# Designing a nanobody against nitrile hydratase subunit beta

The surface this nanobody covers is made largely of β-strands, where acidic and basic side chains sit among exposed valines. It belongs to nitrile hydratase subunit beta from Chloroflexota, and the sequence used may be a single domain of that protein. All structures and binding outcomes here are computed, not measured.

Target sequence: MAKFVEGQRIRVSANSPAAPKALRDRLGVITSVVISHAPADFIAAHALEDSAEQKYEVKFEFDEKVRQVGEAQLETA

Starting nanobody: QVQLQESGGGLVQAGGSLRLSCAASGGTSSILSMAWFRQAPGKAREFAAGIRLFSGTTDYEDSVKGRFTISRDNAKNTMYLQMNSLKPEDTAVYYCAAQDYYYSGRHYRPEQYDYWGKGTQVTVSS

Co-folded model of the target and the binder:
């Protein structure tokens, strides 16, 4: 079960050693909950069976870029 | 380390077709978007076609829309550019590019891509 939902405002943890330094404390909005299992016609993207960590696409407020970020790097804003 | 390698370029007569391939290898799991850029003699490197890898959403520069088709083969970790109805104005070095982010709008500048292939020459004779 994903911890965050589409539309939710989040922040990248300042203290996460896994988070890229440039992204720490940055605010963003969840734009997609990444599906690790996809329908056959959807498998063309980044579907990987062996990933344990839930991932999200996040649109960052400071630069308008959408990036993939792991659940462990995120907290509520 | 992401590595990109293009293939499929060459010489073709106007009205002909070519299919370019871009093989991606290395740490590709973080890549969210890929694109083809082209650089004609004496001109800046310019966007031709792009694809968001997660959604499959595609976009095209106006002068190639309807003639070029970008696609991806997941099993081969390879992006393609099918180029039909080629014109002499399509003559350029074509570059595969990738990045681990994208903009929600239409933002396709070369400076925004972190990973590049070495390019493949496409020459369209009249």
């Amino acid at each position: 079960m994903a911890k965050f939902v589409e539309g939710q405002r989040i922040r990248v943890s300042a203290n996460s050693p896994a988070a890229p330094k440039a992204l720490r404390d940055r605010l963003g909005v969840i734009t997609s909950v990444v599906i690790s299992h996809a329908p056959a016609d959807f498998i063309a993207a980044h579907a990987l069976e062996d990933s344990a960590e839930q991932k999200y696409e996040v649109k960052f407020e400071f630069d308008e870029k959408v990036r993939q970020v792991g659940e462990a790097q995120l907290e509520t804003a | 380390q992401v590595q990109l390698q293009e293939s499929g370029g060459g010489l073709v007569q106007a009205g002909g077709s070519l299919r370019l391939s871009c093989a991606a290898s290395g740490g590709t799991s973080s890549i969210l978007s890929m694109a083809w850029f082209r650089q004609a003699p004496g001109k800046a490197r310019e966007f031709a076609a792009g694809i968001r890898l997660f959604s499959g959403t595609t976009d095209y520069e106006d002068s190639v829309k309807g003639r070029f088709t970008i696609s991806r083969d997941n099993a081969k970790n390879t992006m393609y550019l099918q180029m039909n109805s080629l014109k002499p104005e399509d003559t350029a070095v074509y570059y595969c590019a990738a990045q681990d982010y994208y903009y929600s709008g239409r933002h396709y500048r070369p400076e925004q891509y972190d990973y590049w292939g070495k390019g493949t020459q496409v020459t369209v004779s009249s």

Numbering runs sequentially along each chain rather than following an antibody scheme. Substitutions are always in the binder, and each candidate is built on the running best.

At the start, the binder's CDR3 loop supplies most of the contacts. Its Y101, Y102 and S104 hydrogen-bond to target K65, E57 and K59, respectively, while its Y103 rests against target E64 and K65. Binder L32 in CDR1 meets target R67 and Q68, and binder F54 in CDR2 meets target V34 and F42.

## 1. L32→V and S104→L

How do L32→V and S104→L together affect predicted binding?

Result: The candidate probably outperforms the starting design and becomes the running best. The shorter V32 keeps contact with target Q68 but loses R67. L104 trades serine's hydrogen bond to target K59 for packing against K59 and V66, whose carbon atoms plausibly suit a leucine. The pose shifts, and binder F54 also reaches target Q68. Neither substitution can be credited alone.

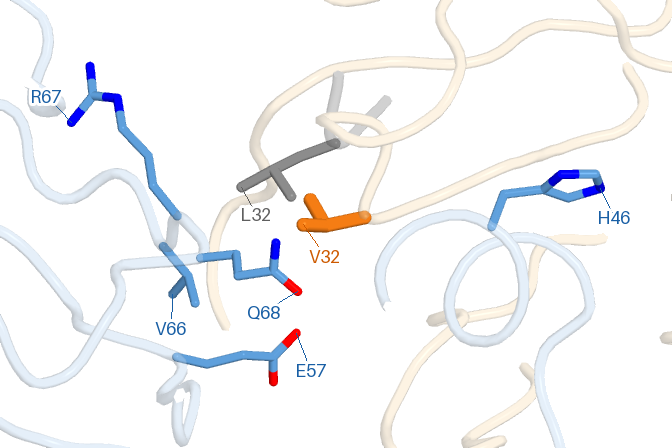
L32→V near target E57, V66, R67 and Q68, with the old side chain gray, the new one orange and target residues blue. Here and below, any dashes link polar atoms that lie close in one sampled model; the text goes by what most predictions agree on, which may be fewer bonds.

## 2. L53→N

Would swapping in the L53→N variant improve on the running best?

Result: No, it is predicted to be a lateral change and is not kept. The pose shifts, but neither residue at this CDR2 position holds a steady target contact, which may be why the added polarity matters little.

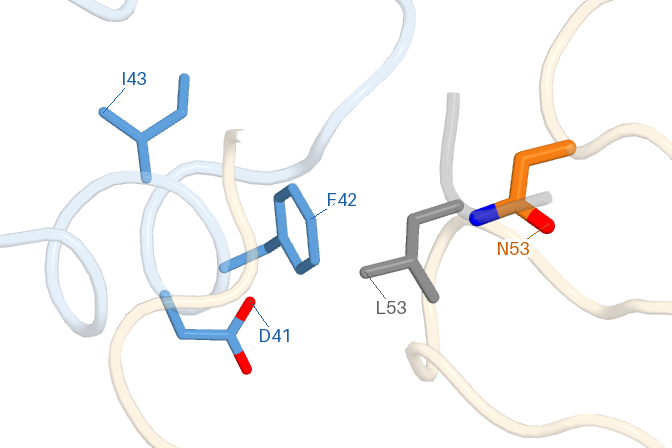
L53→N with target D41, F42 and I43.

## 3. S55→A

Is this binder improved by S55→A?

Result: It appears so in the model, and A55 is carried forward. The CDR2 serine has no steady contact, whereas alanine grazes target E57 in a shifted pose. Removing the hydroxyl may help the loop settle, but so faint a contact explains little.

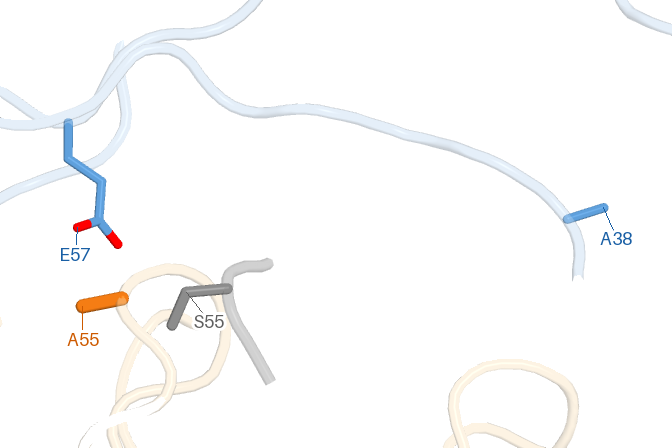
S55→A with target A38 and E57.

## 4. Q99→R

Would ordering Q99→R give a better binder?

Result: Yes, a better binder is predicted, and R99 joins the running best. Neither glutamine nor arginine at this CDR3 position steadily touches the target, so the contacts do not explain the gain.

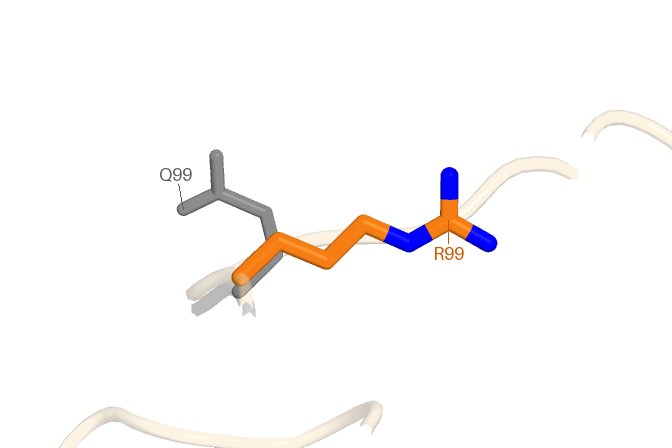
Q99→R, with no target residue close enough to draw.

## 5. D100→H

Is D100→H affinity-enhancing, affinity-reducing or neutral?

Result: It is predicted to be strongly affinity-reducing and is dropped. Aspartate in CDR3 only brushes target V66 and R67, yet with histidine the model cannot place the binder confidently. The negative charge may complement the nearby arginine or help shape the loop.

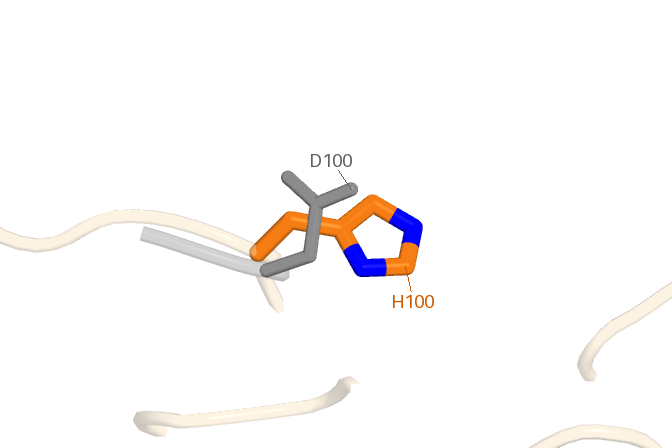
D100→H overlaid on the earlier pose, with no target residue close enough to draw.

## 6. F54→I

How does F54→I compare with the running best?

Result: It probably matches it, so F54 stays. By now the phenylalanine lies against target V34 and E57. Isoleucine keeps both and adds target Q68, while binder V32 loses Q68 as the pose shifts. A nonpolar side chain seems to serve here even without a ring.

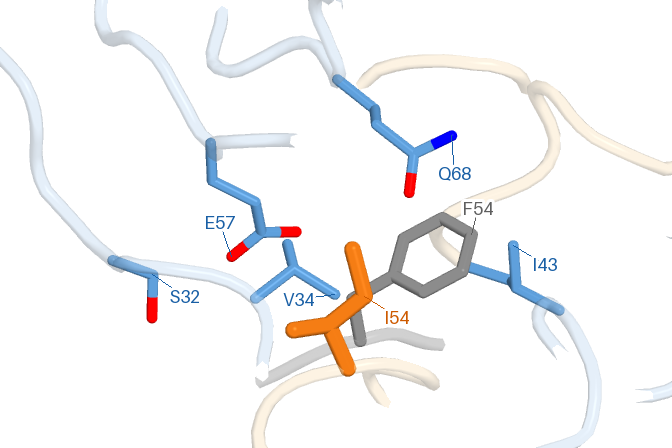
F54→I with target S32, V34, E57 and Q68.

## 7. Y101→F

Would switching to Y101→F be a step forward?

Result: No, the prediction is a sideways move, and Y101 remains. Both rings lie against target K65, although the pose shifts. The tyrosine's initial hydrogen bond is already absent in the running best, so its hydroxyl appears dispensable.

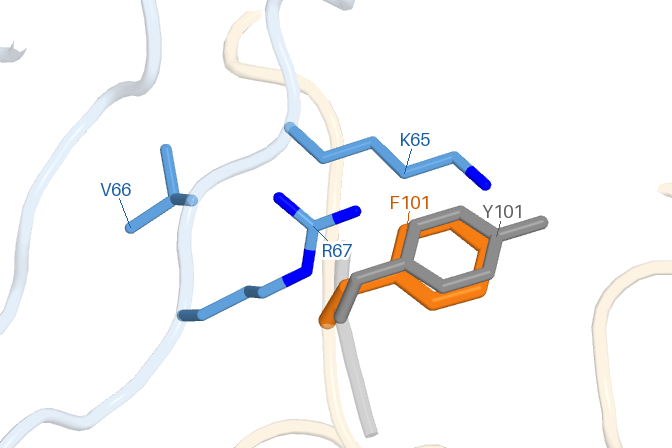
Y101→F with target K65, V66 and R67.

## 8. L104→M

Does L104→M improve this binder?

Result: It appears not; predicted binding is about the same, and L104 is retained. In a shifted pose, methionine keeps leucine's contact with target V66 but loses K59. Covering the valine with a hydrophobic group may be enough.

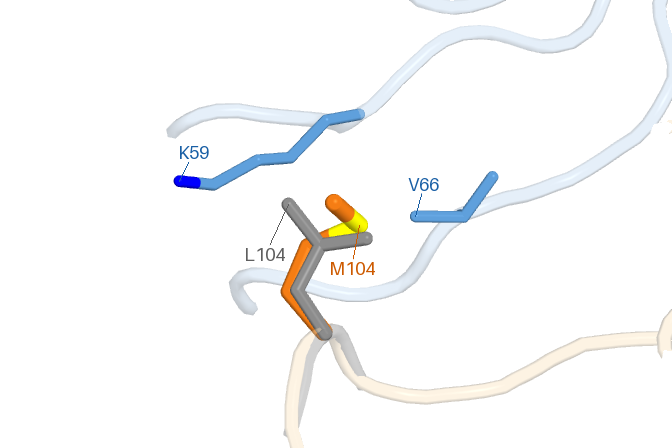
L104→M with target K59 and V66.

## 9. F54→H

Would F54→H be a better binder to order?

Result: No, it is expected to bind far worse and is set aside. Phenylalanine covers target V34 and E57, while histidine yields no reliable pose. Since isoleucine is tolerated and this polar ring is not, hydrophobicity probably matters more than ring shape.

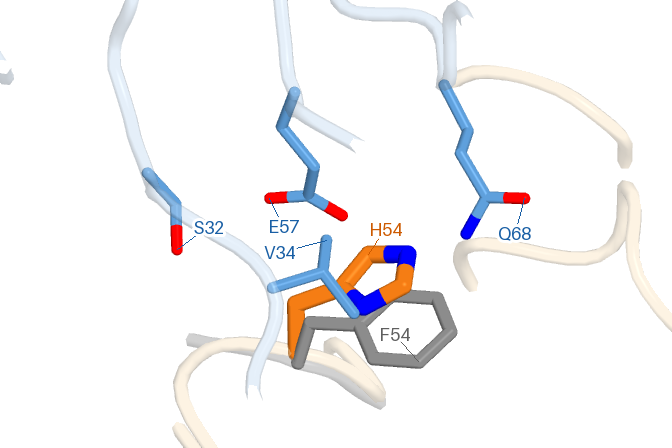
F54→H overlaid on the earlier pose, with target S32, V34, E57 and Q68.

## 10. Y102→Q

Does Y102→Q enhance affinity, reduce it or leave it unchanged?

Result: Predicted affinity falls sharply, so Y102 stays. This tyrosine hydrogen-bonds to target E57, lies against E57 and V66, and forms a backbone-to-backbone hydrogen bond with V66. Glutamine leaves the binding mode uncertain. It can donate hydrogen bonds, but presumably cannot replace the ring's broad, rigid surface.

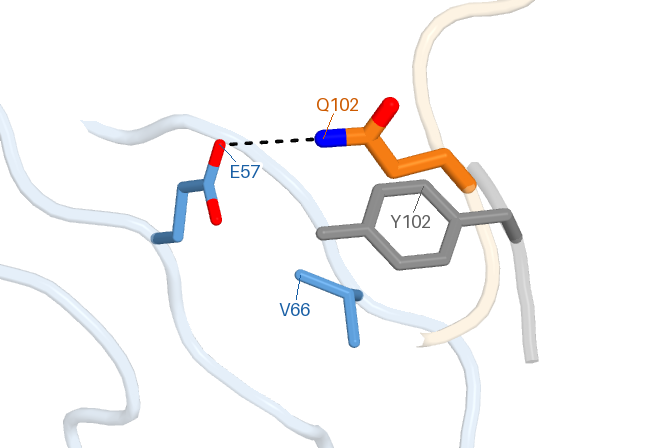
Y102→Q with target E57 and V66.

## 11. Y102→A

How does Y102→A fare against the running best?

Result: It probably underperforms by a wide margin and is discarded. No dependable pose emerges. Alanine could in principle keep the backbone bond to target V66, but it offers neither a ring nor a hydroxyl for target E57.

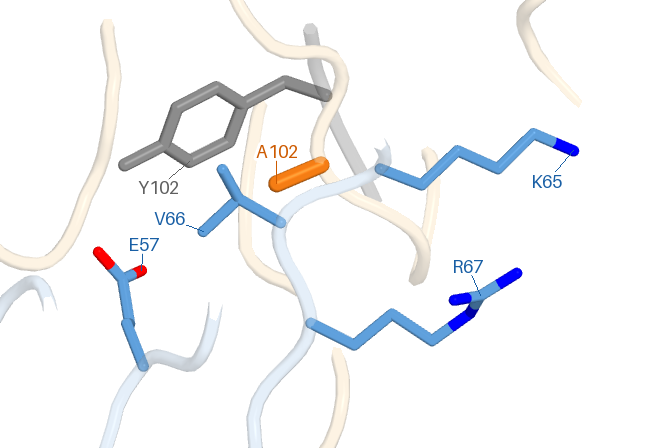
Y102→A overlaid on the earlier pose, with target E57, K65, V66 and R67.

## 12. Y102→V

Would replacing the running best with Y102→V improve it?

Result: No, a major setback is predicted, and it is not adopted. Valine keeps both the backbone bond and the packing with target V66, but loses E57. The pose shifts, and binder R52 forms a salt bridge with target E57 without making up the loss. This suggests that tyrosine's value lies in spanning both target residues.

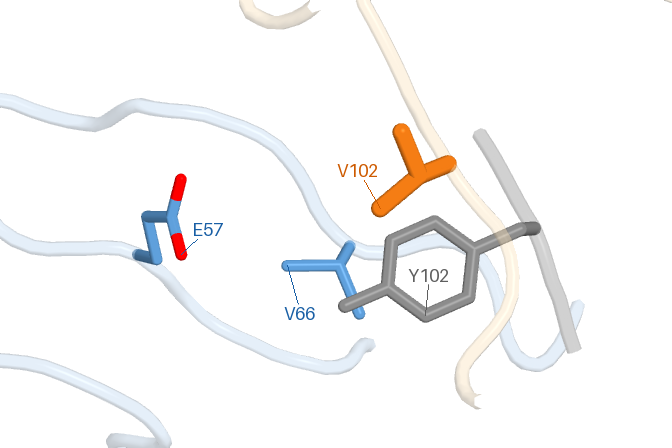
Y102→V with target E57 and V66.

## 13. A55→G and Y103→L

Is the binder improved by A55→G with Y103→L?

Result: It appears not; modelled binding worsens greatly, and neither is kept. The complex cannot be placed with confidence. Glycine removes the methyl group near target E57 and adds flexibility, while leucine replaces a ring lying along target E64 and K65. Either could be responsible.

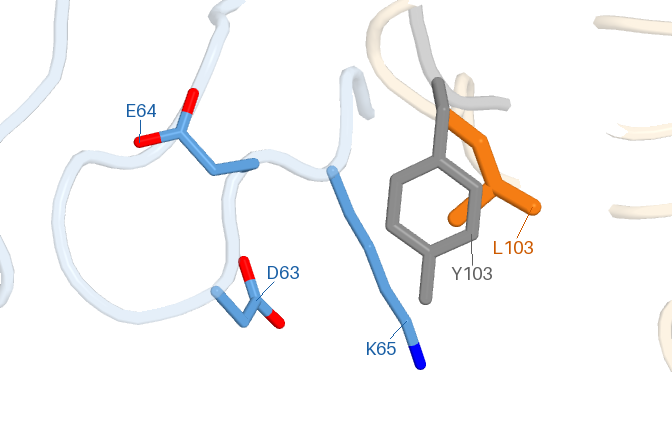
Y103→L overlaid on the earlier pose, with target D63, E64 and K65.

## 14. S29→Y and Y101→S

Would ordering S29→Y with Y101→S give a better binder?

Result: No, a much worse one is predicted, and both are dropped. Position 29 in CDR1 gains bulk where serine just skims target Q68, and position 101 loses the ring against target K65. With no trustworthy pose and both changes present, their effects cannot be separated.

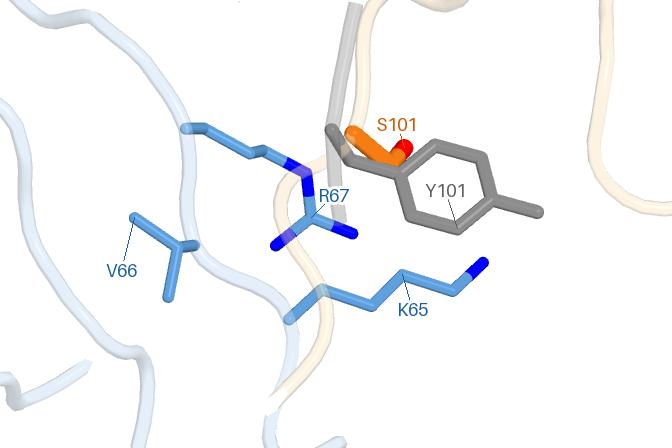
Y101→S overlaid on the earlier pose, with target K65, V66 and R67.

## 15. D100→Q

Should D100→Q be classed as affinity-enhancing, affinity-reducing or neutral?

Result: It is strongly affinity-reducing in the model, so D100 remains. Glutamine, like histidine, gives no convincing pose. Aspartate's light contact with target V66 and R67 hardly accounts for this, but both replacements are larger and lack its negative charge, so size or charge may matter.

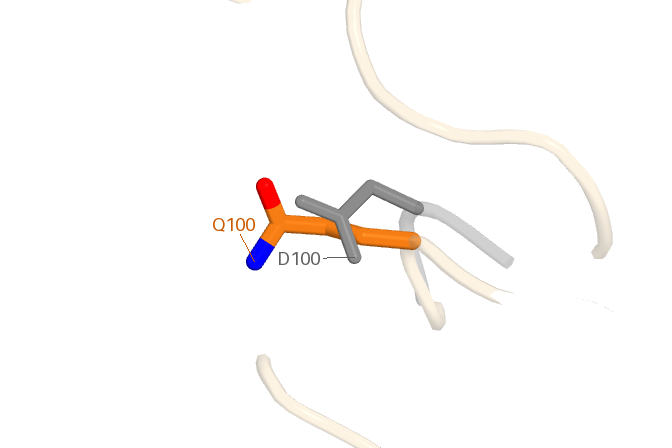
D100→Q overlaid on the earlier pose, with no target residue close enough to draw.

## 16. Y101→E

How does Y101→E affect binding relative to the running best?

Result: It probably falls far short and is not carried forward. Glutamate might seem a natural partner for target K65, yet the model finds no settled pose. The tolerance of phenylalanine suggests that the lysine's carbon chain needs a flat surface more than its tip needs an opposite charge.

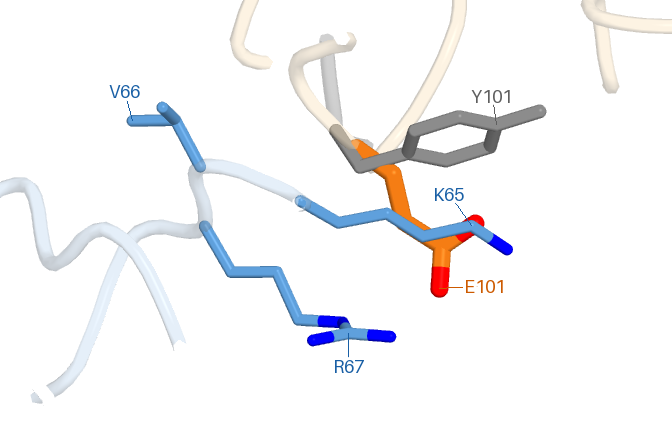
Y101→E overlaid on the earlier pose, with target K65, V66 and R67.

## 17. F54→Y and Y103→L

Would swapping in F54→Y with Y103→L be an improvement?

Result: No, it is a large predicted setback, and the running best stands. Position 54 gains a hydroxyl near target V34 and E57, position 103 loses its ring against target E64 and K65, and the pose becomes unreliable. Y103→L is shared with candidate 13, which makes it a suspect, but it is never tested alone.

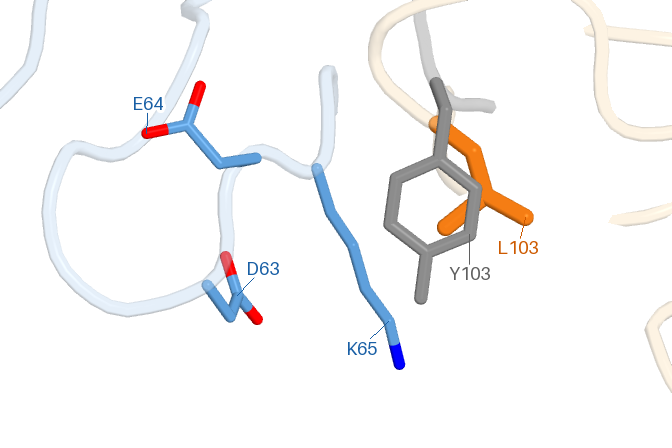
Y103→L overlaid on the earlier pose, with target D63, E64 and K65.

## 18. Y101→N

Does Y101→N make this a better binder?

Result: It appears not; computed binding is far weaker, and Y101 stays. The ring's contact with target K65 gives way to an undetermined pose. As with glutamate, a smaller polar group seems unable to stand in for an aromatic face.

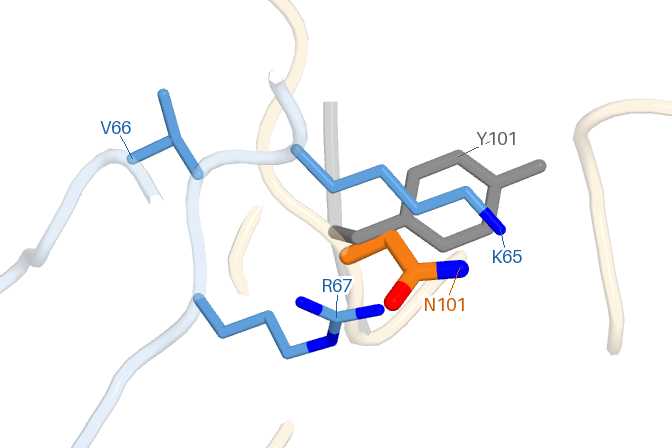
Y101→N overlaid on the earlier pose, with target K65, V66 and R67.

## The best design

The overall best is candidate 4, which carries L32→V, S55→A, Q99→R and S104→L. It is predicted to bind far better than the starting design, with moderate confidence in the modelled interface.

Final nanobody: QVQLQESGGGLVQAGGSLRLSCAASGGTSSIVSMAWFRQAPGKAREFAAGIRLFAGTTDYEDSVKGRFTISRDNAKNTMYLQMNSLKPEDTAVYYCAARDYYYLGRHYRPEQYDYWGKGTQVTVSS

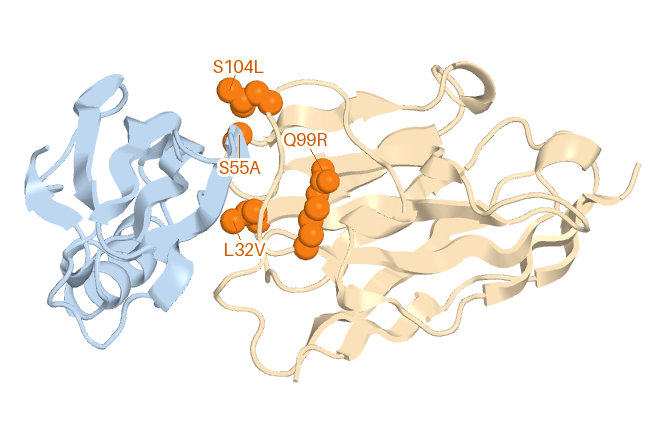
The final complex, with the target pale blue, the binder pale orange and side chains that differ from the start as orange spheres.

## What this target wants from a binder

The predictions favor a CDR3 that lays aromatic and hydrophobic side chains over the target's strands. At binder position 102 they favor tyrosine, which spans target E57 and V66. Position 101 suits tyrosine or phenylalanine against target K65, and position 104 suits leucine or methionine against target V66. Binder Y103, along target E64 and K65, is best retained, although that evidence comes only from paired substitutions.

In CDR2, binder position 54 favors a nonpolar residue, phenylalanine or isoleucine, over target V34. Binder V32 touches target Q68, but its benefit is not isolated. Binder A55, R99 and D100 are favored despite little or no contact.

The predictions argue against glutamine, alanine or valine at 102, glutamate or asparagine at 101, histidine at 54, and histidine or glutamine at 100. Although this surface is rich in charges, trading a ring for a polar or charged group is consistently predicted to cost binding.